# A minibinder against a LytR/AlgR family response regulator

The target is a LytR/AlgR family response regulator transcription factor from Actinomycetes, possibly a single domain of it.

Target sequence: MNAAVDYPQTAPASLRVLAVDDEPPALDELAFLLRADPRVAKVTTATDATEALRVLRDTDVDAVFLDIRMPGLDGMELARLLARFAKPPAIVFVTAYDDRAAEAFDLGVTDYVRKPVQADRVAESLRRG

Starting binder: SMTEKELWDEFIELVDRHQELYRRYERLKRRRERGEDGEDEEEEREVIELMREVERRIEEVADALSEQ

Here is the predicted structure of the unmutated complex.
């Protein structure tokens, strides 16, 4: 037995997450909470649908945390497009206050989280996804 | 036929084009709501039609990507 060999006691962080929000302070707060979670290996951020799609083209993403209200192609529209992929990422909506939960349910999103976002709520969403 | 990379590049370009058209539509709409006459009605209709065409192409490319 080599005494210098350490065996990990927990599984390493594995989730690759994309956070999307057109408001930088909200995006930064969400990214901070996601990066603090032990299941998350990488967080990439985007401020609109175009940037989000570039991330999805260039990297593997396990989950997308997505604000519904954005100018132009909003988060609901982006989620609908993503749901058509052969292997869609898990989708978690993050929103200040919105009665669009029925639409989210119809898309089969993983979770629907109300702002302001808290660490325990993020952890619950990641467990579902 | 297009490669997966070419499909992704077109998809992103189309979404970016749609956002440009949306911003142009918003500017035209605001001008009309302020009562600025006649100058923009045909242009507004043209922008709406272009957005619809881009949306249709977005759907086609999304379908093609779903098969990758």
């Amino acid at each position: 037995m080599n005494a210098a060999v350490d065996y990990p006691q927990t599984a390493p962080a594995s989730l690759r997450v994309l956070a999307v929000d057109d408001e930088p302070p909200a995006l930064d707060e969400l990214a901070f909470l996601l990066r603090a979670d032990p299941r998350v290996a990488k967080v990439t951020t985007a401020t609109d649908a175009t940037e989000a799609l570039r991330v999805l083209r260039d990297t593997d993403v396990d989950a997308v945390f997505l604000d519904i209200r954005m100018p132009g192609l909003d988060g609901m529209e982006l989620a609908r497009l993503l749901a058509r992929f052969a292997k869609p990422p898990a989708i978690v909506f993050v929103t200040a206050y919105d009665d669009r939960a029925a639409e989210a349910f119809d898309l089969g999103v993983t979770d629907y989280v109300r702002k302001p976002v808290q660490a325990d709520r993020v952890a619950e969403s990641l467990r579902r996804g | 036929s297009m490669t997966e990379k070419e499909l992704w590049d077109e998809f992103i370009e189309l979404v970016d084009r749609h956002q440009e058209l949306y911003r142009r539509y918003e500017r035209l709409k605001r001008r009309r709501e302020r009562g600025e006459d006649g100058e923009d009605e045909e242009e507004e209709r043209e922008v709406i039609e272009l957005m619809r065409e881009v949306e249709r192409r977005i759907e086609e490319v999304a379908d093609a990507l779903s098969e990758q």

All structures and binding outcomes described here are computed, and none has been measured.

## D9E and I12M

When D9E and I12M are introduced into the starting binder, predicted binding declines sharply. In the first helix, D9 forms a salt bridge with the target's R57, whereas the longer E9 finds no steady partner. M12 keeps the contacts of I12 with target residues L53, R54 and R57 and adds T50, which the binder's D16 releases. Keeping the negative charge does not preserve the bridge, though either mutation could be responsible for the decline.

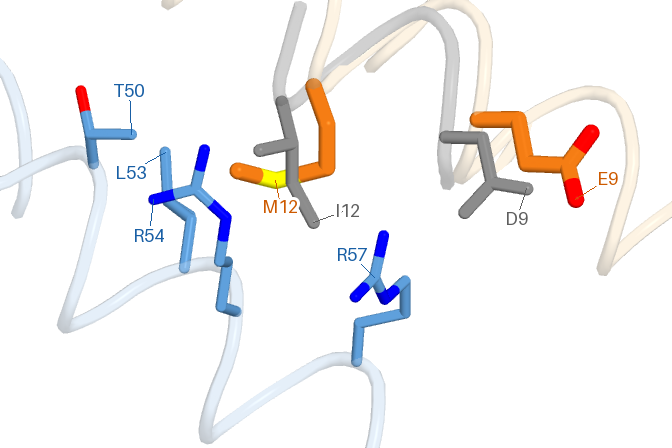
I12M and D9E beside the target's T50, L53, R54 and R57, with old side chains gray, new ones orange and target residues blue. In every panel, a dashed line is a polar contact in that particular model; the description keeps to bonds found in a majority of the models.

## W8F and D9Y

With W8F and D9Y, the binder is predicted to grip the target far worse. The broad ring system of W8 lies against target residues L53, L56, R57 and F85, and the smaller F8 loses L53. The uncharged Y9 only grazes the target's R57. Reduced nonpolar coverage and the missing salt bridge may both contribute.

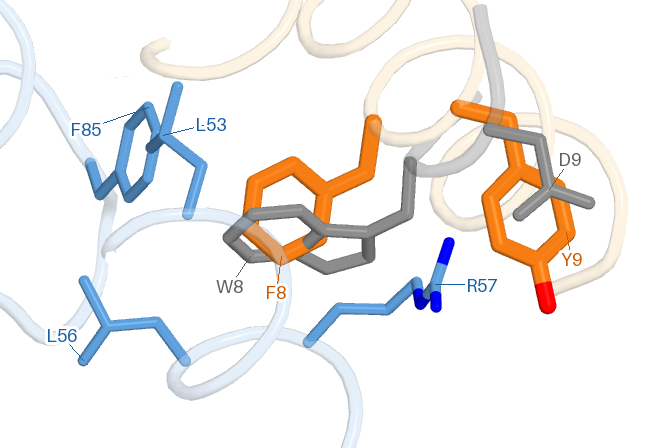
W8F and D9Y with the target's L53, L56, R57 and F85.

## I12L and A62P

The next variant carries I12L and A62P, and modelled binding drops. L12 retains the isoleucine's contacts and adds the target's T50. In the second helix, A62 rests against the target's R84, but P62 hardly reaches it, and the binder's E59 loses its salt bridge to that arginine. Proline lacks the backbone NH that a helix relies on, so local distortion is plausible.

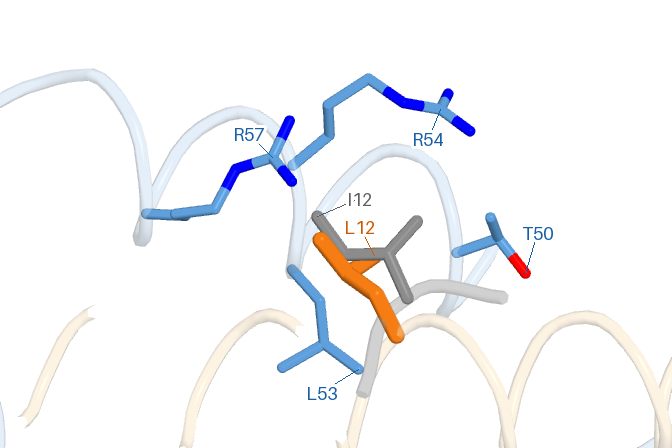
I12L with the target's T50, L53, R54 and R57.

## I12Y and Q19I

Once I12Y and Q19I are made, the binder is expected to bind much more loosely. No reliable bound arrangement emerges, so the new contacts are unknown. Tyrosine may be too bulky for the site I12 occupies, and isoleucine cannot reproduce the side-chain hydrogen bonding available to Q19, which in the parent bonds to the target's T50.

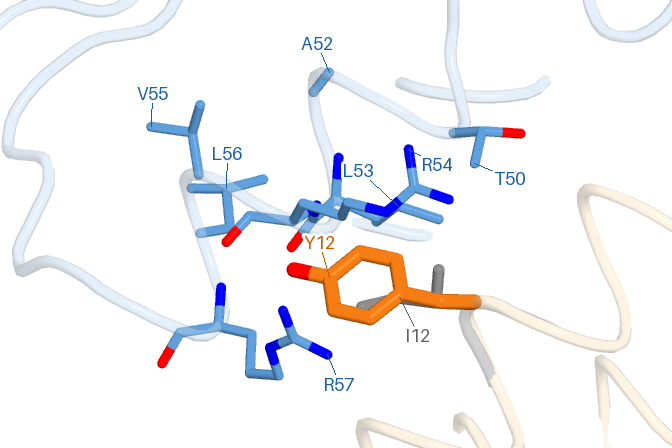
I12Y, overlaid on the parent's pose, among target residues including T50, L53, R54 and R57.

## I12H and S66I

The binder is altered by I12H and S66I, and its predicted grip is greatly loosened. Again its position on the target is uncertain. Histidine puts a polar ring where I12 meets the target's L53, while isoleucine adds bulk where S66 meets the target's F85. Either could disturb the fit.

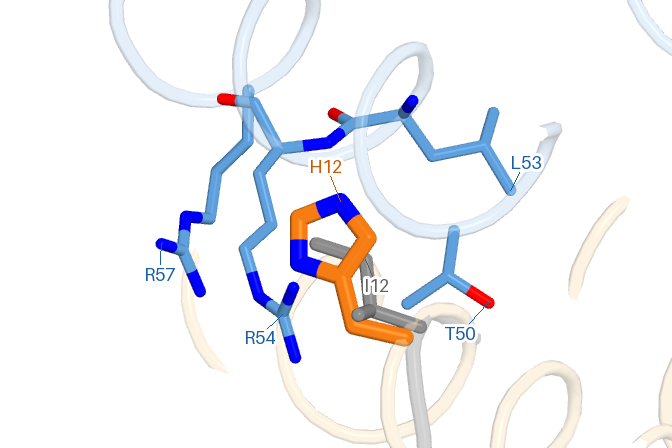
I12H, superimposed on the parent's pose, with the target's T50, L53, R54 and R57.

## D16Y and I58F

When D16Y and I58F enter the parent, computed binding declines steeply. The parent sets D16 against the target's T50 and I58 against its L81. Two aromatic rings might crowd these sites, but the variant cannot be placed with enough certainty to tell.

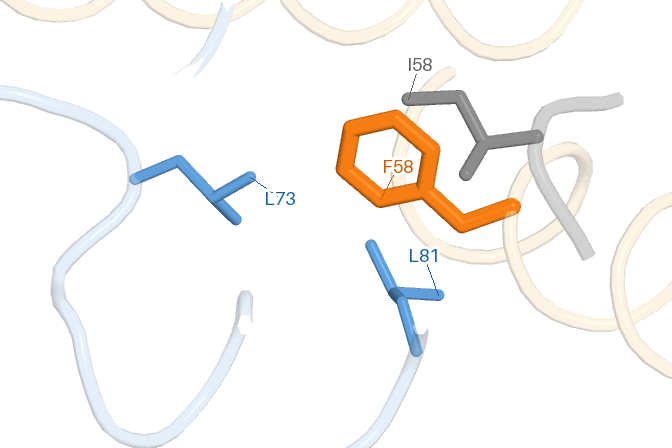
I58F with the target's L73 and L81.

## I12Q and Q19L

With I12Q and Q19L, the modelled grip is worse. Q12 gains a hydrogen bond to the backbone of the target's T50 but loses contact with its R57. L19 trades a hydrogen bond to T50 for contact with the target's P71, and the binder's W8 slips off the target's L56. The new polar bond apparently does not repay these losses.

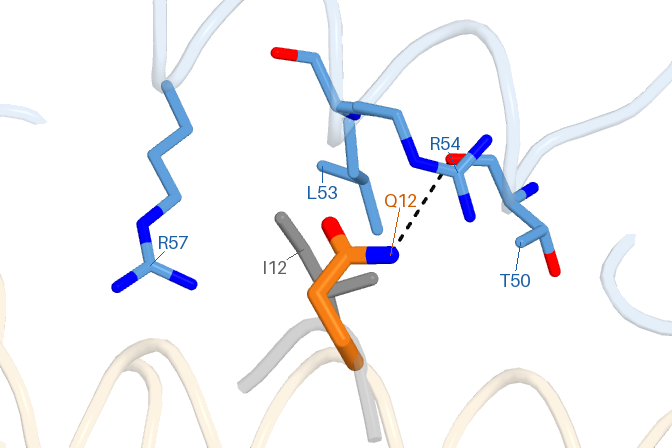
I12Q with the target's T50, L53, R54 and R57.

## W8E and D16H

Testing W8E with D16H gives a large drop in predicted binding. E8 only brushes the target's R57 and abandons its L53, L56 and F85. H16 stays against the target's T50 and adds a hydrogen bond involving the backbone. The likelier cause is the exchange of a large aromatic for a charge beside a hydrophobic patch.

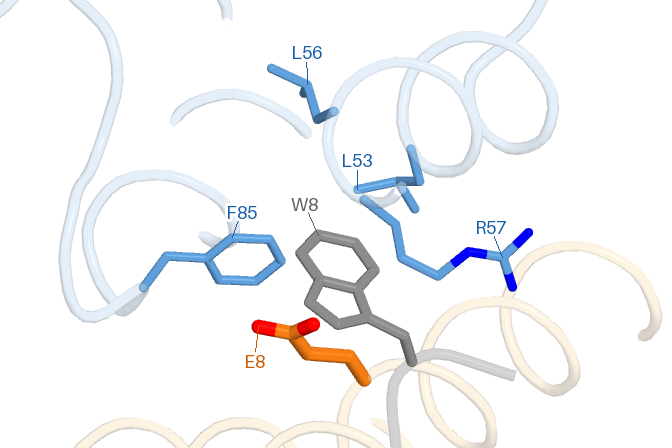
W8E with the target's L53, L56, R57 and F85.

## D9Q and I12Y

Once D9Q and I12Y are in place, the binder is predicted to bind far more loosely. No dependable pose is found, as with the earlier I12Y variant. That repetition casts suspicion on the tyrosine, although neutral Q9 also forfeits the charge that pairs with the target's R57.

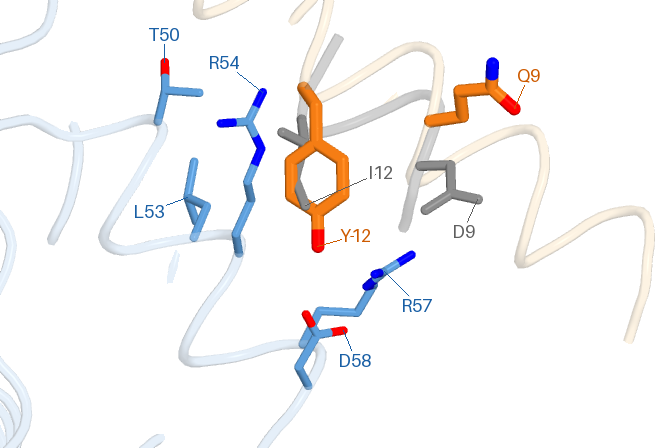
I12Y and D9Q with the target's T50, L53, R54, R57 and D58.

## D16I and E59D

The parent is altered by D16I and E59D, and its computed grip is much loosened. I16 still touches the target's T50, and D59 keeps both the salt bridge and the backbone hydrogen bond that E59 makes with the target's R84. The contacts do not explain this result.

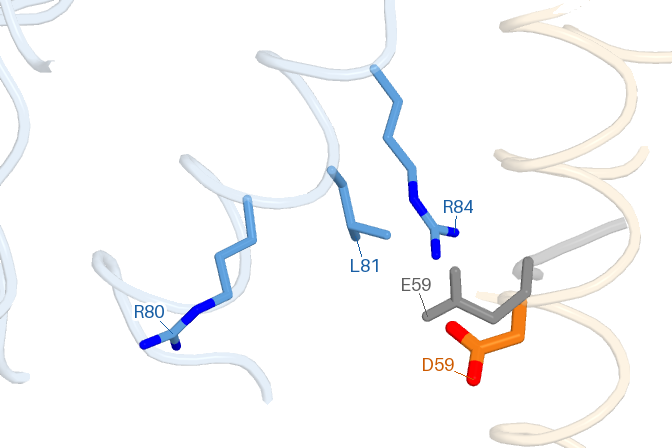
E59D with the target's R80, L81 and R84.

## Q19F and D63E

When Q19F and D63E are introduced, predicted binding holds roughly steady, and the parent is retained. F19 gives up the hydrogen bond to the target's T50 and lies against its loop residues P71 and G72, which may compensate. E63 preserves the salt bridge from D63 to the target's R84, suggesting some latitude in length here.

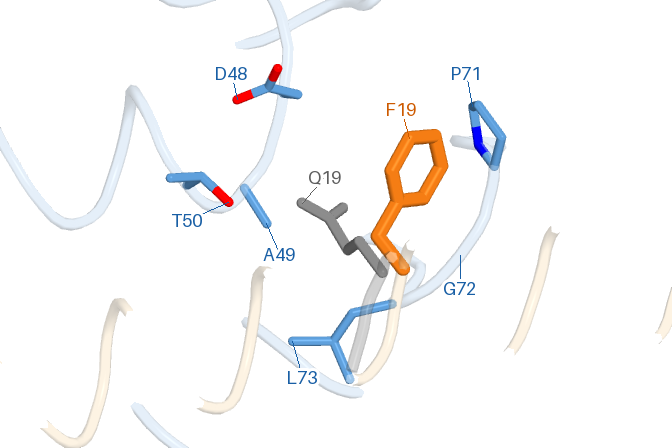
Q19F with the target's T50, P71, G72 and neighboring residues.

## D16N and Q19V

With D16N and Q19V, the binder is expected to grip worse. N16 makes only marginal contact with the target's T50. The short V19 loses the hydrogen bond to T50 and merely skims the target's G72 and L73, offering little replacement contact compared with phenylalanine.

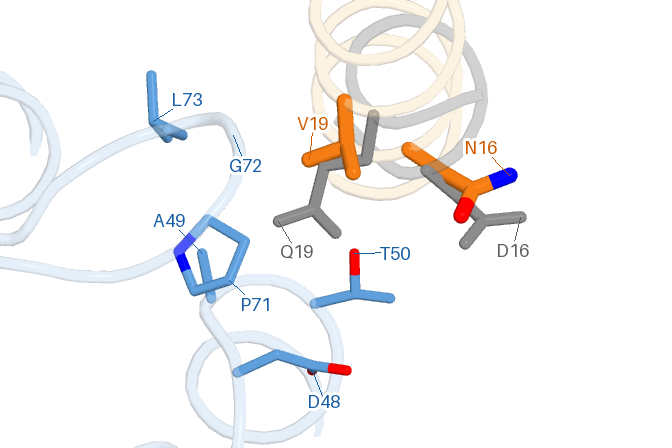
Q19V and D16N near the target's T50, G72 and L73.

## H18Y and E33K

A variant with H18Y and E33K is tried, and modelled binding rises. H18 has no steady target contact, but the longer Y18 reaches L73 in the target's loop, extending the nonpolar interface. Binder position 33 has no steady contact before or after. The tyrosine is the more direct explanation, though the charge reversal could act indirectly. This variant becomes the parent.

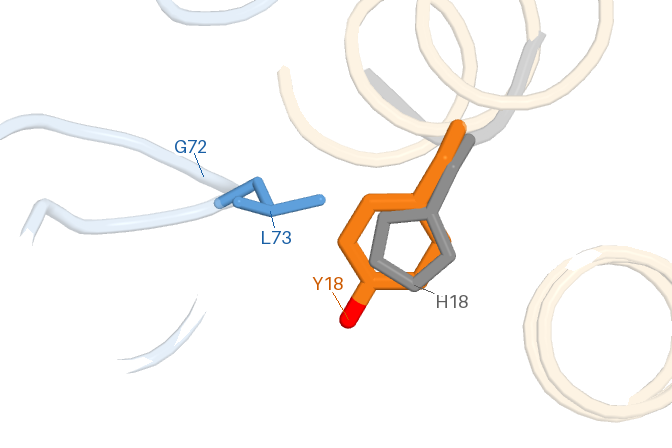
H18Y with the target's G72 and L73.

## V15Y and A62D

Once V15Y and A62D are added, the binder is predicted to bind much more loosely. Y15 keeps the valine's contacts with target residues A49, L53 and L73 and adds L81. D62 gains a salt bridge to the target's R84. However, the binder's F11 loses the target's L53, I58 loses L81, and Q19 loses G72. The larger side chains may gain their contacts by displacing well-fitted neighbors.

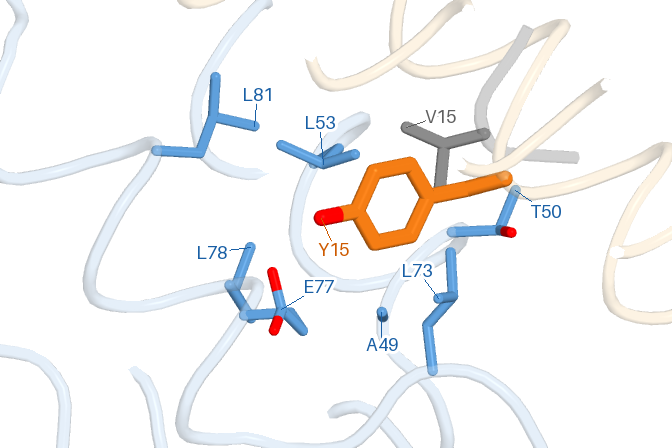
V15Y among target residues including A49, L53, L73 and L81.

## Q19N and A62V

The binder is altered by Q19N and A62V, and its predicted grip is tightened. In the current parent, Q19 hydrogen-bonds to the backbone of the target's L73, and the shorter N19 keeps that bond while shedding other loop contacts. A62 now only grazes the target's L81 and R84, whereas V62 sits against both, plausibly filling a small gap. The two effects cannot be separated, and both mutations pass into the new parent.

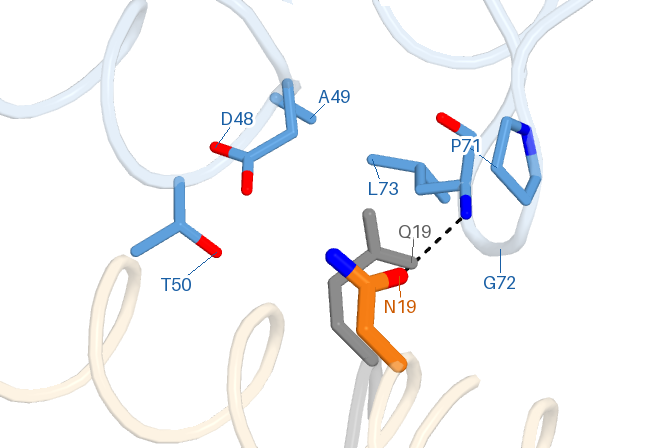
Q19N near the target's T50, P71, G72 and L73.

## F11L and V15T

When F11L and V15T are introduced, computed binding stays about level, and the parent stands. L11 keeps the target's L53 but loses its L81, and the binder's L65 leaves the target's F85. T15, similar in shape to valine, retains the old contacts and adds the target's T50. Small gains and losses may cancel.

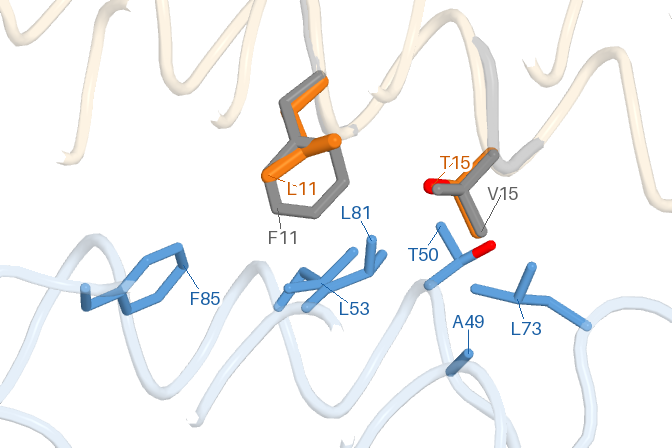
V15T and F11L with the target's A49, T50, L53, L73, L81 and F85.

## E59D and L65Y

With E59D and L65Y, the predicted grip is far worse. In this parent, E59 forms salt bridges with the target's R80 and R84, but the shorter D59 engages only R84. Y65 touches the target's F85 as leucine did, while the binder's V62 loses the target's L81. Both E59D variants fare badly, perhaps partly because aspartate suits helices poorly, though neither isolates it.

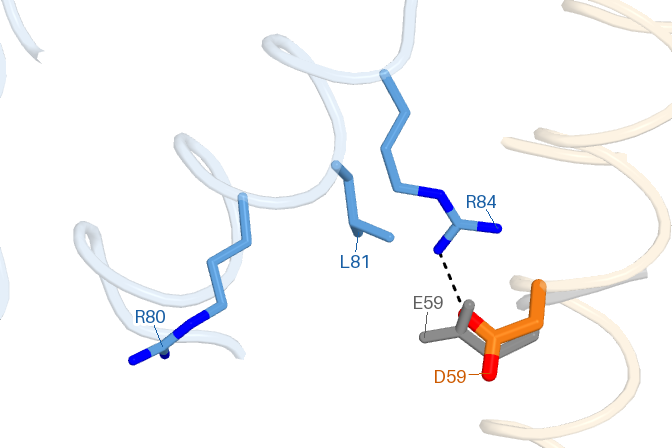
E59D beside the target's R80, L81 and R84.

## E36D and E59H

Trying E36D with E59H leaves modelled binding about unchanged, so the parent is kept. Position 36, in the binder's loop, has no steady target contact either way. H59 replaces the salt bridges with a hydrogen bond to the target's R84, and the binder's V62 gains the target's F85. Lost charge pairing alone therefore seems insufficient to explain the E59D results.

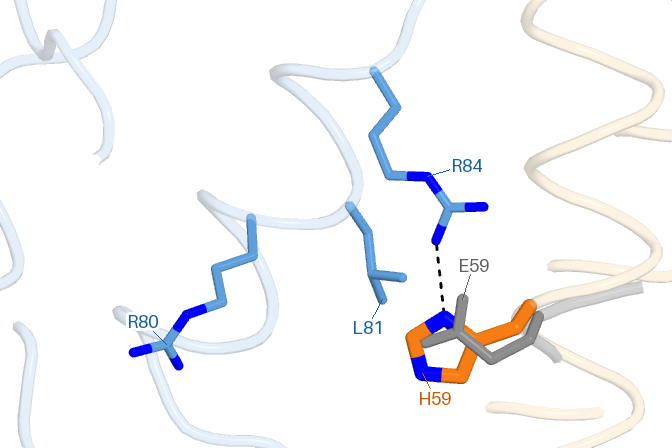
E59H with the target's R80, L81 and R84.

## The resulting design

The best design carries H18Y, Q19N, E33K and A62V. It has a confidently modelled interface and is predicted to bind far better than the starting binder.

Final binder: SMTEKELWDEFIELVDRYNELYRRYERLKRRRKRGEDGEDEEEEREVIELMREVERRIEEVVDALSEQ

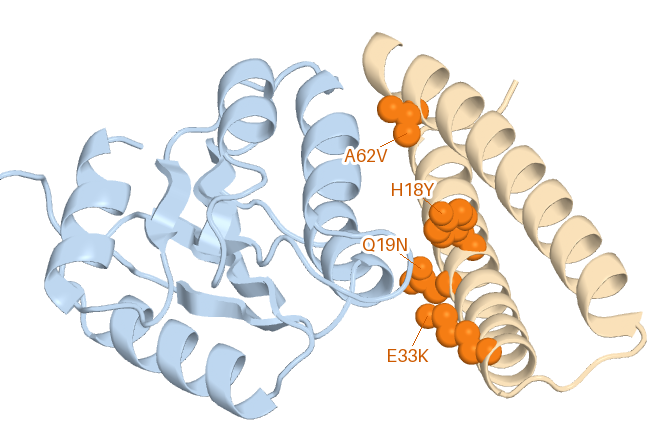
The final complex, with the target pale blue, the binder pale orange and side chains that differ from the start as orange spheres.

## What this target wants from a binder

The predictions favor close nonpolar coverage of the target's L53, L56, L73, L81 and F85. On the binder's first helix, this means a broad aromatic at W8, a hydrophobe at 11, isoleucine at 12 and a compact side chain at 15. On the second, I58, V62 and L65 cover the target's L81 and F85. The target's loop at G72 and L73 suits an aromatic at binder position 18 and a hydrogen-bonding amide at 19.

Acidic binder residues complement the target's arginines: D9 pairs with R57, E59 with R80 and R84, and D63 with R84. Histidine at 59 and glutamate at 63 appear tolerated.

Because mutations come in pairs, the cautions are provisional. The predictions disfavor replacing W8, D9, I12 or D16, placing bulky rings at 15, 58 or 65, aspartate at 59, and proline or aspartate at 62. An added contact seems most useful when the neighboring ones survive.